# Substitutions in a minibinder against a ParE-like toxin domain

The target is a bacterial ParE-like toxin domain-containing protein.

Target sequence: MKIRQINFLPKFHKNWDALPKEAQIKARKTIEFFRADPFHPSLRLHPLRGNLRKYWSISVDRKCRIILRIEGDIANFYSIGSHAIYEKM

Starting binder sequence: SFLEKVRKAGKKVAEEFRKKLSEKELKLFESAVMAFIEAAEDDIDYYKGDFTEEDIEFIIEFLYYRLRSRGMKDPEPVLEALREELRREMQ

The two are predicted to dock like this:
Amino acid sequence: MKIRQINFLPKFHKNWDALPKEAQIKARKTIEFFRADPFHPSLRLHPLRGNLRKYWSISVDRKCRIILRIEGDIANFYSIGSHAIYEKM
Amino acid sequence: SFLEKVRKAGKKVAEEFRKKLSEKELKLFESAVMAFIEAAEDDIDYYKGDFTEEDIEFIIEFLYYRLRSRGMKDPEPVLEALREELRREMQ
């Protein structure tokens, strides 16, 4: 499956601007892997539970993840940052 | 733990379907379950505690997308078996 379009939502943009430059660089690479194959093993895509059960998560690195939802071939990116972003959704 | 119950259920369903799925399909199913477990372990504290019917349905939905994306045309029978096995583990 390939992703045709990624929508970067307002909270994602705010989170992104707050990231260190190194994390932004890693995140850009992560996003390109996601476009090509959202199930690429390095992304560690998995569903969330509880109050986040509508969402899935991918890993940028050990300390940074992206919260998203896939609908067909369109992905919505809601937030990026440490695991603390799970509490702020 | 919930993830250990998913591991146990996945293993039991894979054995049940050993002769019902092609070798390729069986590997896709086993790989999908293990990929979920390995990815979810990054958030292990988030997966602690008892699970609910809603948790089961979201994991089944996720596995459905993954299996279809990897080329399994009819994942519903094996996923229905997994749903039932997870329900048994819940009780």

All structures and effects on binding described here are computed by a prediction model, not measured in a laboratory.

## The binder's loop and its flanking helices

What does Y47W/Y65L, in the binder's loop and helix 3, do to the starting design? It is predicted to improve binding and becomes the baseline. W47 gives up tyrosine's hydrogen bond to the target's P47 backbone but lies against L48 as well as R49. L65 keeps the old contacts with target F39 and W56. Broader nonpolar contact in the loop may explain the gain, though neither substitution is tested alone.

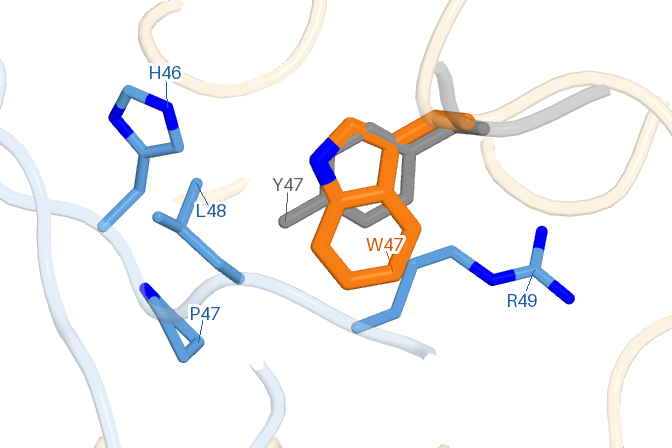
Y47W near target H46, P47, L48 and R49, with the old side chain gray, the new one orange and target residues blue. Here and below, any dashes link polar atoms that lie close in one sampled model; the text counts only contacts that most of the models share.

Does reversing a charge in helix 2 with E41K matter? The model sees little difference, and the baseline stays. Neither glutamate nor lysine makes a lasting contact with the target, which probably explains the tolerance.

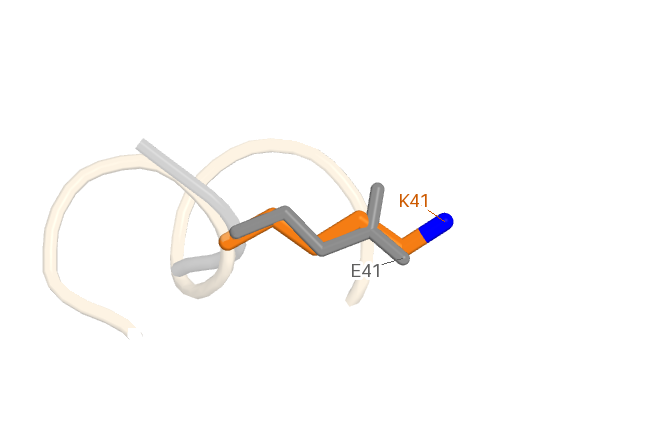
E41K, with no target residue near enough to draw.

How does the loop substitution D43M fare? It is expected to hurt greatly. The aspartate hydrogen-bonds to target H46 and Y86 and forms a salt bridge with target R65. Methionine cannot replace this polar network, a plausible reason why the model no longer places the binder reliably.

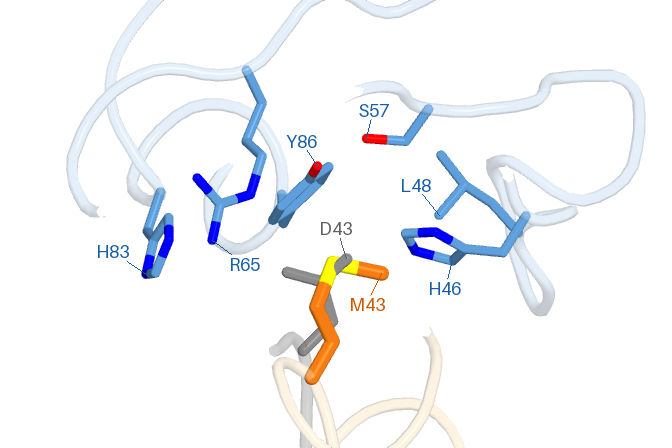
D43M among target H46, R65, H83 and Y86.

What about R66E, a charge reversal in helix 3? Predicted binding is essentially unchanged, and the variant is not kept. Glutamate rests against target F39 as arginine does, suggesting that this contact uses the side chain's carbon stem more than its charged tip.

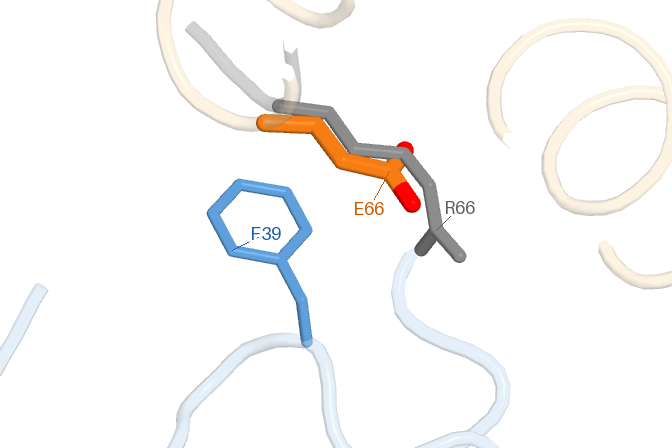
R66E beside target F39.

One position earlier, what follows from L65E? The binder is less likely to bind, by the model. Leucine touches both F39 and W56 of the target, while glutamate keeps only W56. A carboxylate is probably a poor match for these aromatic rings, which both leucine and the original tyrosine reach.

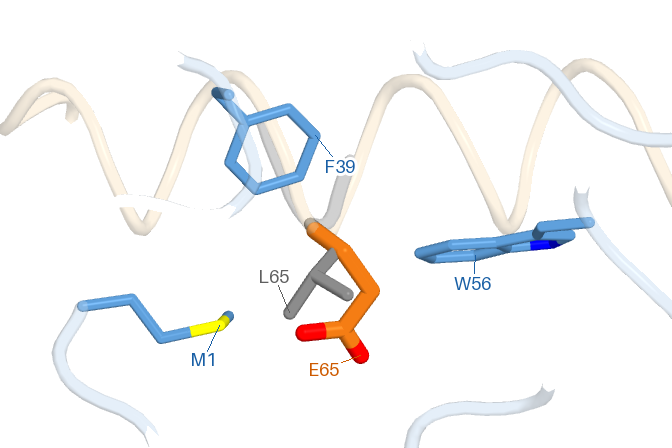
L65E near target M1, F39 and W56.

What happens with D55W/R70H, at opposite ends of helix 3? The pair is predicted to impair binding severely. In the baseline, D55 forms a salt bridge with target R49, while R70 pairs with target D37 and both touches F39 and hydrogen-bonds to its backbone. The variant has no dependable modelled arrangement on the target. Losing the charge pairs is a likely cause, but the blame cannot be divided.

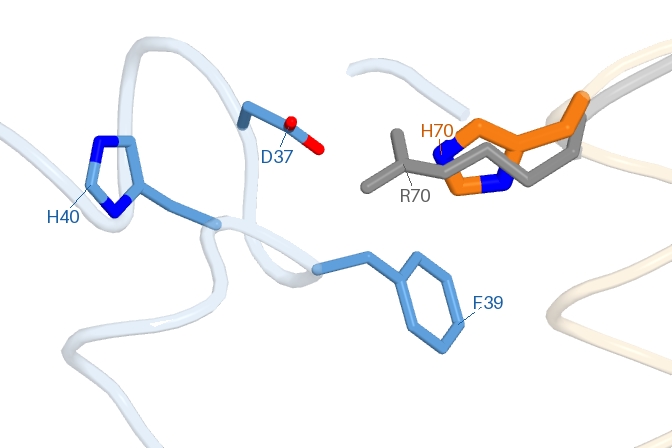
R70H near target D37, F39 and H40.

How does E54G/F62I, also in helix 3, compare with the baseline? It is expected to hurt. Glycine loses glutamate's faint contact with target R53, while isoleucine still reaches the same target patch as phenylalanine: F39, L45, H46, P47 and W56. Binder R70 also stops leaning on target F39. Isoleucine may fill the patch less well, or glycine may loosen the helix.

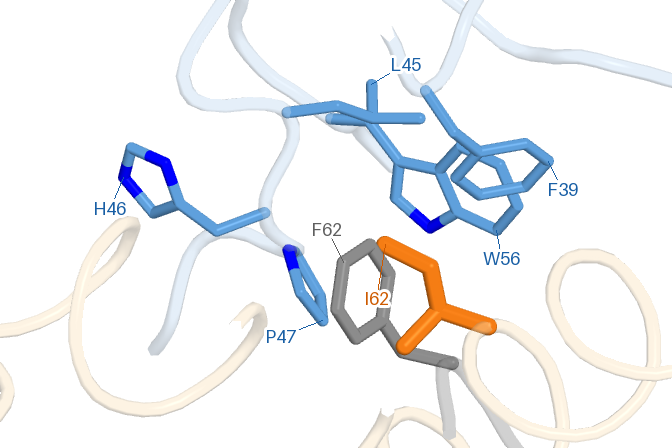
F62I against target F39, L45, H46, P47 and W56.

What does D43I/R66M do across the loop and helix 3? By the model, it makes binding far less likely. No trustworthy complex emerges, so the new contacts cannot be read. Isoleucine lacks the carboxylate that engages target H46, R65 and Y86. Given D43M, that loss is the stronger suspect, although R66M beside target F39 may contribute.

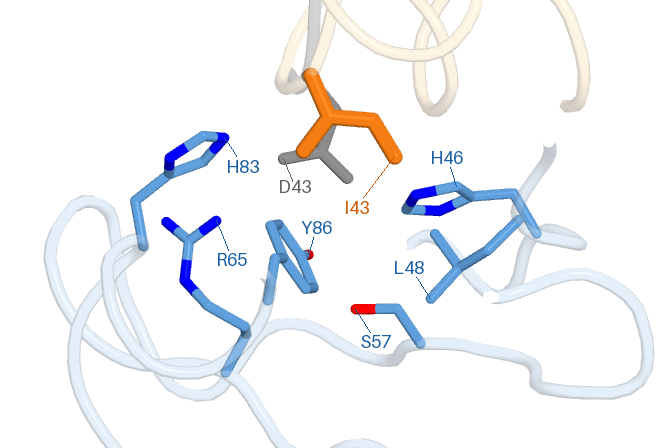
D43I among target H46, R65, H83 and Y86.

## Along the target's loop from R44 to R53

What comes of exchanging one ring for another with F58H in helix 3? It is expected to help, and the baseline now includes it. Both side chains lie against target R53, and binder R70 loses its packing against target F39, so the contacts do not explain the gain. A smaller or less hydrophobic residue may suit this spot.

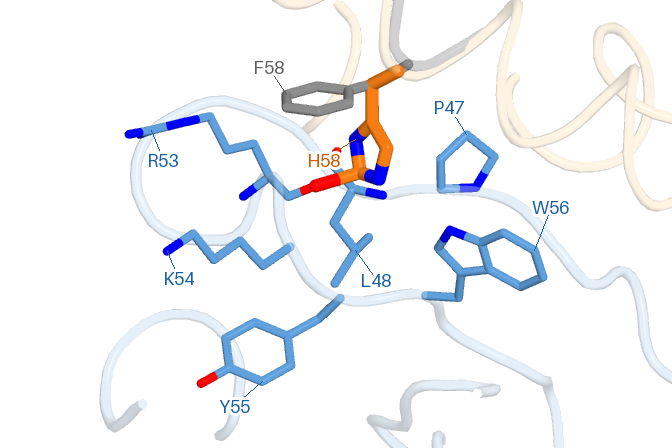
F58H near target P47, L48, R53 and W56.

How does the binder respond to A39R in helix 2? A large loss of binding is predicted. Arginine keeps alanine's contacts with target R44 and H46 and adds a hydrogen bond to the L45 backbone, but binder L65 loses touch with target M1 and F39. The long side chain may wedge the surfaces apart, and it brings positive charge close to target R44.

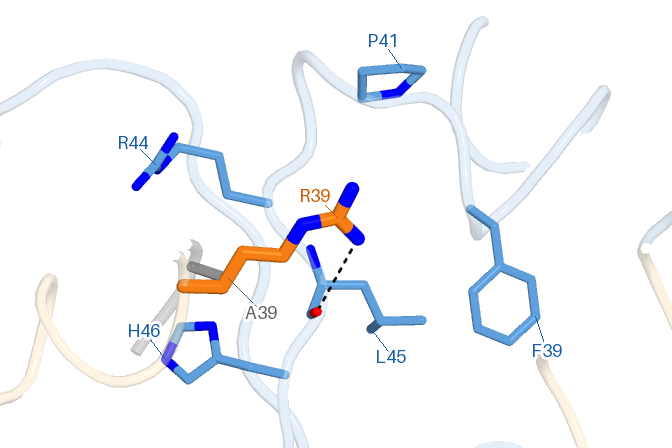
A39R near target R44, L45 and H46.

What is the effect of D43F/R66S, in the loop and helix 3? It is predicted to impair binding greatly. F43 lies against target H46, R65 and Y86 but makes none of aspartate's hydrogen bonds, while S66 still touches target F39. Binder W47 also loses target L48. Together with the other variants at position 43, this suggests that nonpolar contact cannot stand in for the carboxylate.

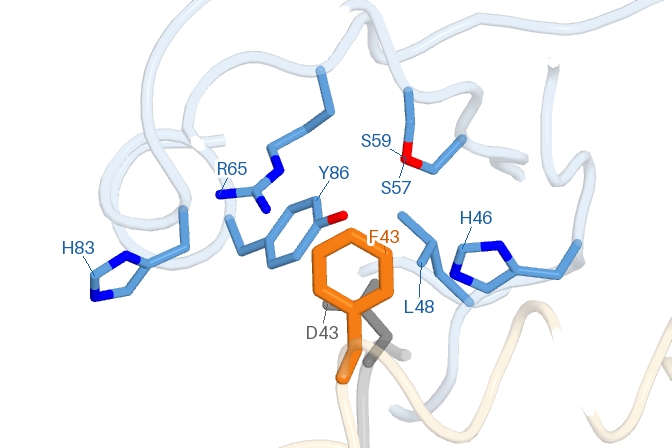
D43F among target H46, R65, H83 and Y86.

Back in helix 3, what does H58A bring? The variant is more likely to bind, by the model, and becomes the baseline. Where histidine rests on target R53, alanine only grazes P47, L48 and R53, and binder E54 loses its salt bridge to R53. The progression from phenylalanine through histidine to alanine suggests that less bulk lets the helix sit more comfortably against the target.

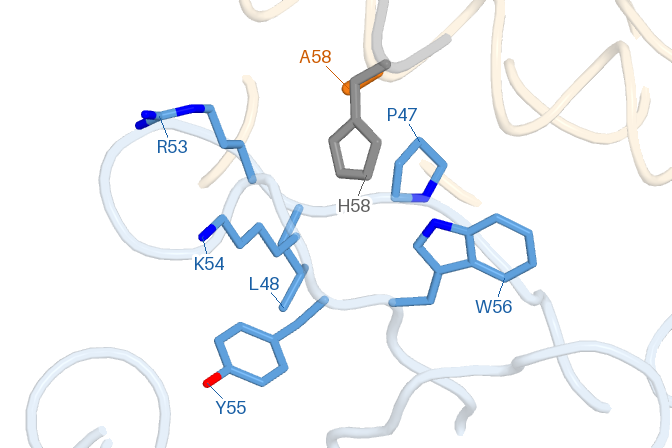
H58A near target P47, L48, R53 and W56.

Does D45L/F51M, within the binder's loop, change anything? Expected binding stays about level, so the baseline stands. Neither residue at position 45 holds a contact with the target, and methionine loses only phenylalanine's glancing touch on target R49. Binder F2 now meets R49, without evident benefit.

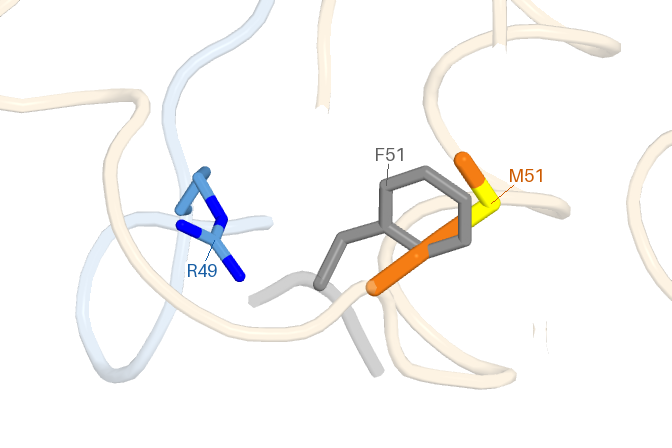
F51M near target R49.

And D45L by itself? It too is predicted to be neutral and is not carried forward. The side chain again has no stable partner on the target. Its neighbor, binder Y46, loses contacts with target L48 and R49, including a backbone hydrogen bond, so the loop seems to tolerate some rearrangement.

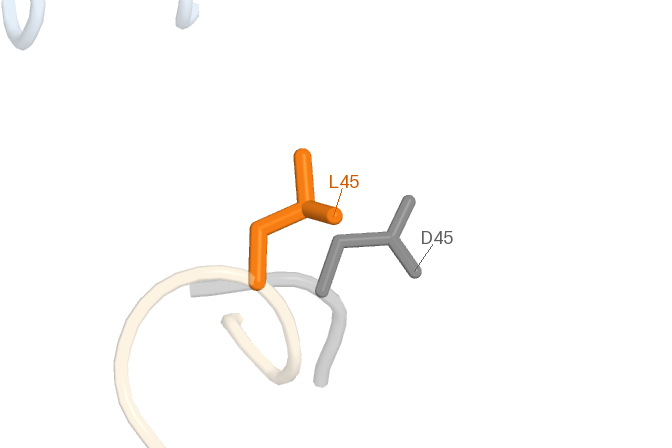
D45L, with no target residue close enough to show.

Where does F51E/R66I, in the loop and helix 3, leave the binder? It is less likely to bind, by the model. Position 51 still brushes target R49 and position 66 still meets target F39, but binder F62 loses its contact with F39. Branched isoleucine may disturb that packing, although glutamate's effect on the loop cannot be separated out.

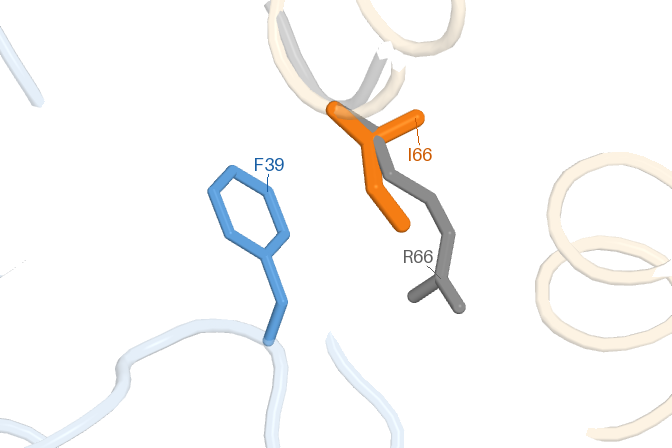
R66I beside target F39.

## The contact face of helix 3

What does adding a hydroxyl with F62Y do? It is predicted to improve binding and joins the baseline. Tyrosine covers the same target residues as phenylalanine: F39, L45, H46, P47 and W56. Binder A58 settles onto target P47, and the backbone of binder E38 hydrogen-bonds to target R44, though binder D43 loses its bonds to target R65 and Y86. A small shift in seating may account for the net gain.

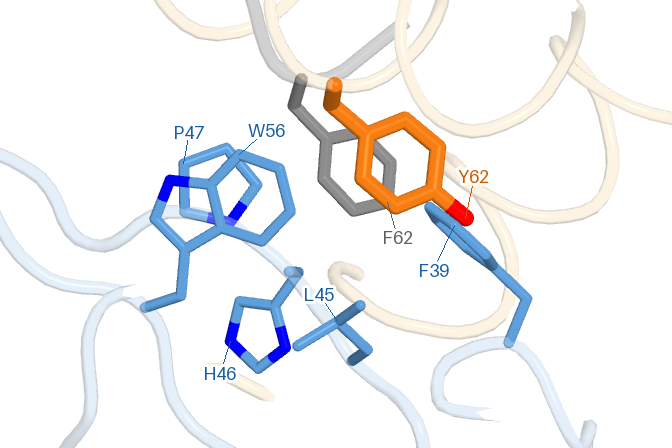
F62Y against target F39, L45, H46, P47 and W56.

At the same position, how does Y62L compare? It is expected to hurt badly. Leucine retains target L45, H46 and W56 but loses F39 and P47, and new binder contacts elsewhere do not compensate. A broad aromatic ring appears to fill this patch best, which also fits the earlier variant containing isoleucine.

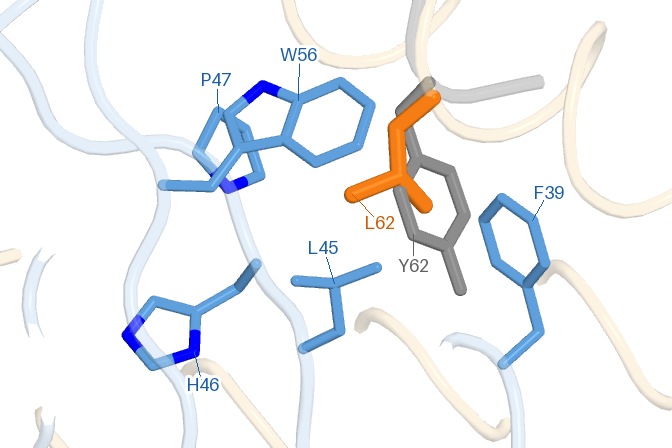
Y62L near target F39, L45, H46, P47 and W56.

Near the start of the helix, what results from D55Y? The model makes this variant far less likely to bind. Tyrosine touches target P47, L48 and R49 and hydrogen-bonds to the P47 backbone, but aspartate's salt bridge to R49 is gone. Binder Y46 and K48 also lose contacts with R49. The aspartate may hold that arginine where the binder's loop can grip it.

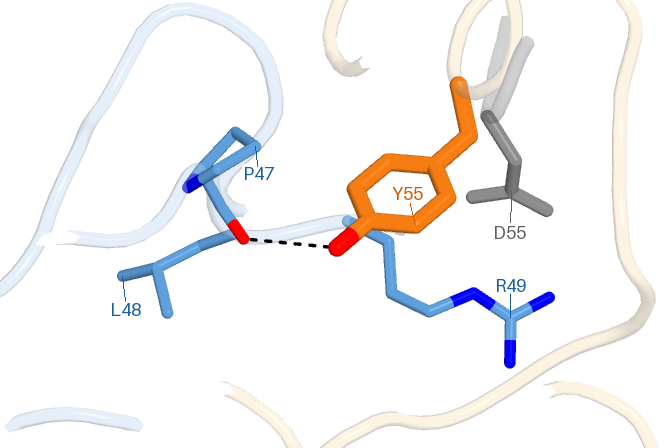
D55Y near target P47, L48 and R49.

What does E61S/R66M do farther along the helix? It is predicted to impair binding sharply. Glutamate lies against target W56, which the shorter serine scarcely reaches, while methionine keeps arginine's contact with target F39. Reduced cover of W56 or serine's weaker helix preference could be responsible, but neither substitution is tested alone.

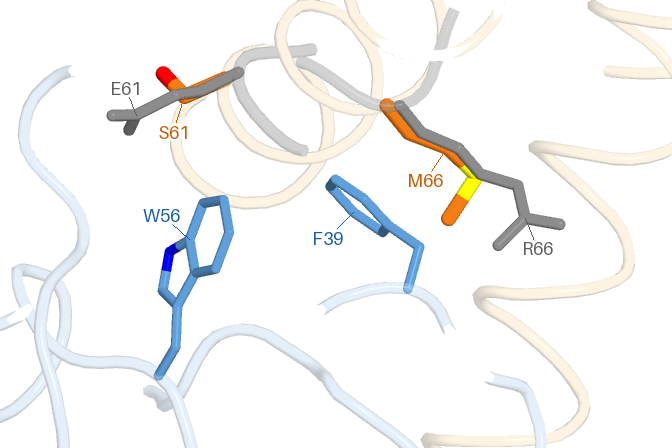
E61S/R66M near target F39 and W56.

## The whole interface

The best design carries Y47W/F58A/F62Y/Y65L. By the model, it is far more likely to bind than the starting design, and its interface is predicted with confidence.

Final binder sequence: SFLEKVRKAGKKVAEEFRKKLSEKELKLFESAVMAFIEAAEDDIDYWKGDFTEEDIEAIIEYLYLRLRSRGMKDPEPVLEALREELRREMQ

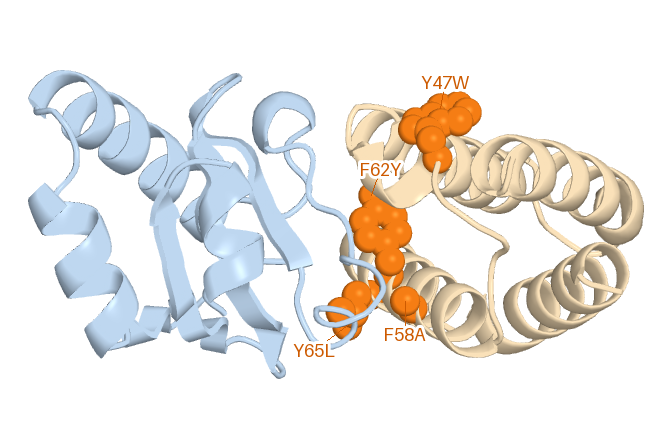
The final complex, with the target pale blue, the binder pale orange and side chains that differ from the start as orange spheres.

The predictions favor an aromatic residue at binder position 62, preferably tyrosine, over the target patch of F39, L45, H46, P47 and W56. Beside it, they favor a hydrophobic residue at binder position 65, with leucine supported as a pair with W47 in the loop. Binder positions 39 and 58 do best as alanine, apparently because bulk interferes with the fit.

Around this center, the predictions favor keeping binder D43 facing target H46 and binder D55 paired with target R49. Binder E61, against target W56, and R70, paired with target D37, also seem worth keeping, though that evidence comes from double substitutions. Binder positions 41 and 45 tolerate the changes tried, and position 66 accepts glutamate. The changes to avoid are trading aspartate 43 or 55 for a hydrophobic or aromatic side chain, placing arginine at 39 or glutamate at 65, and removing the ring at 62.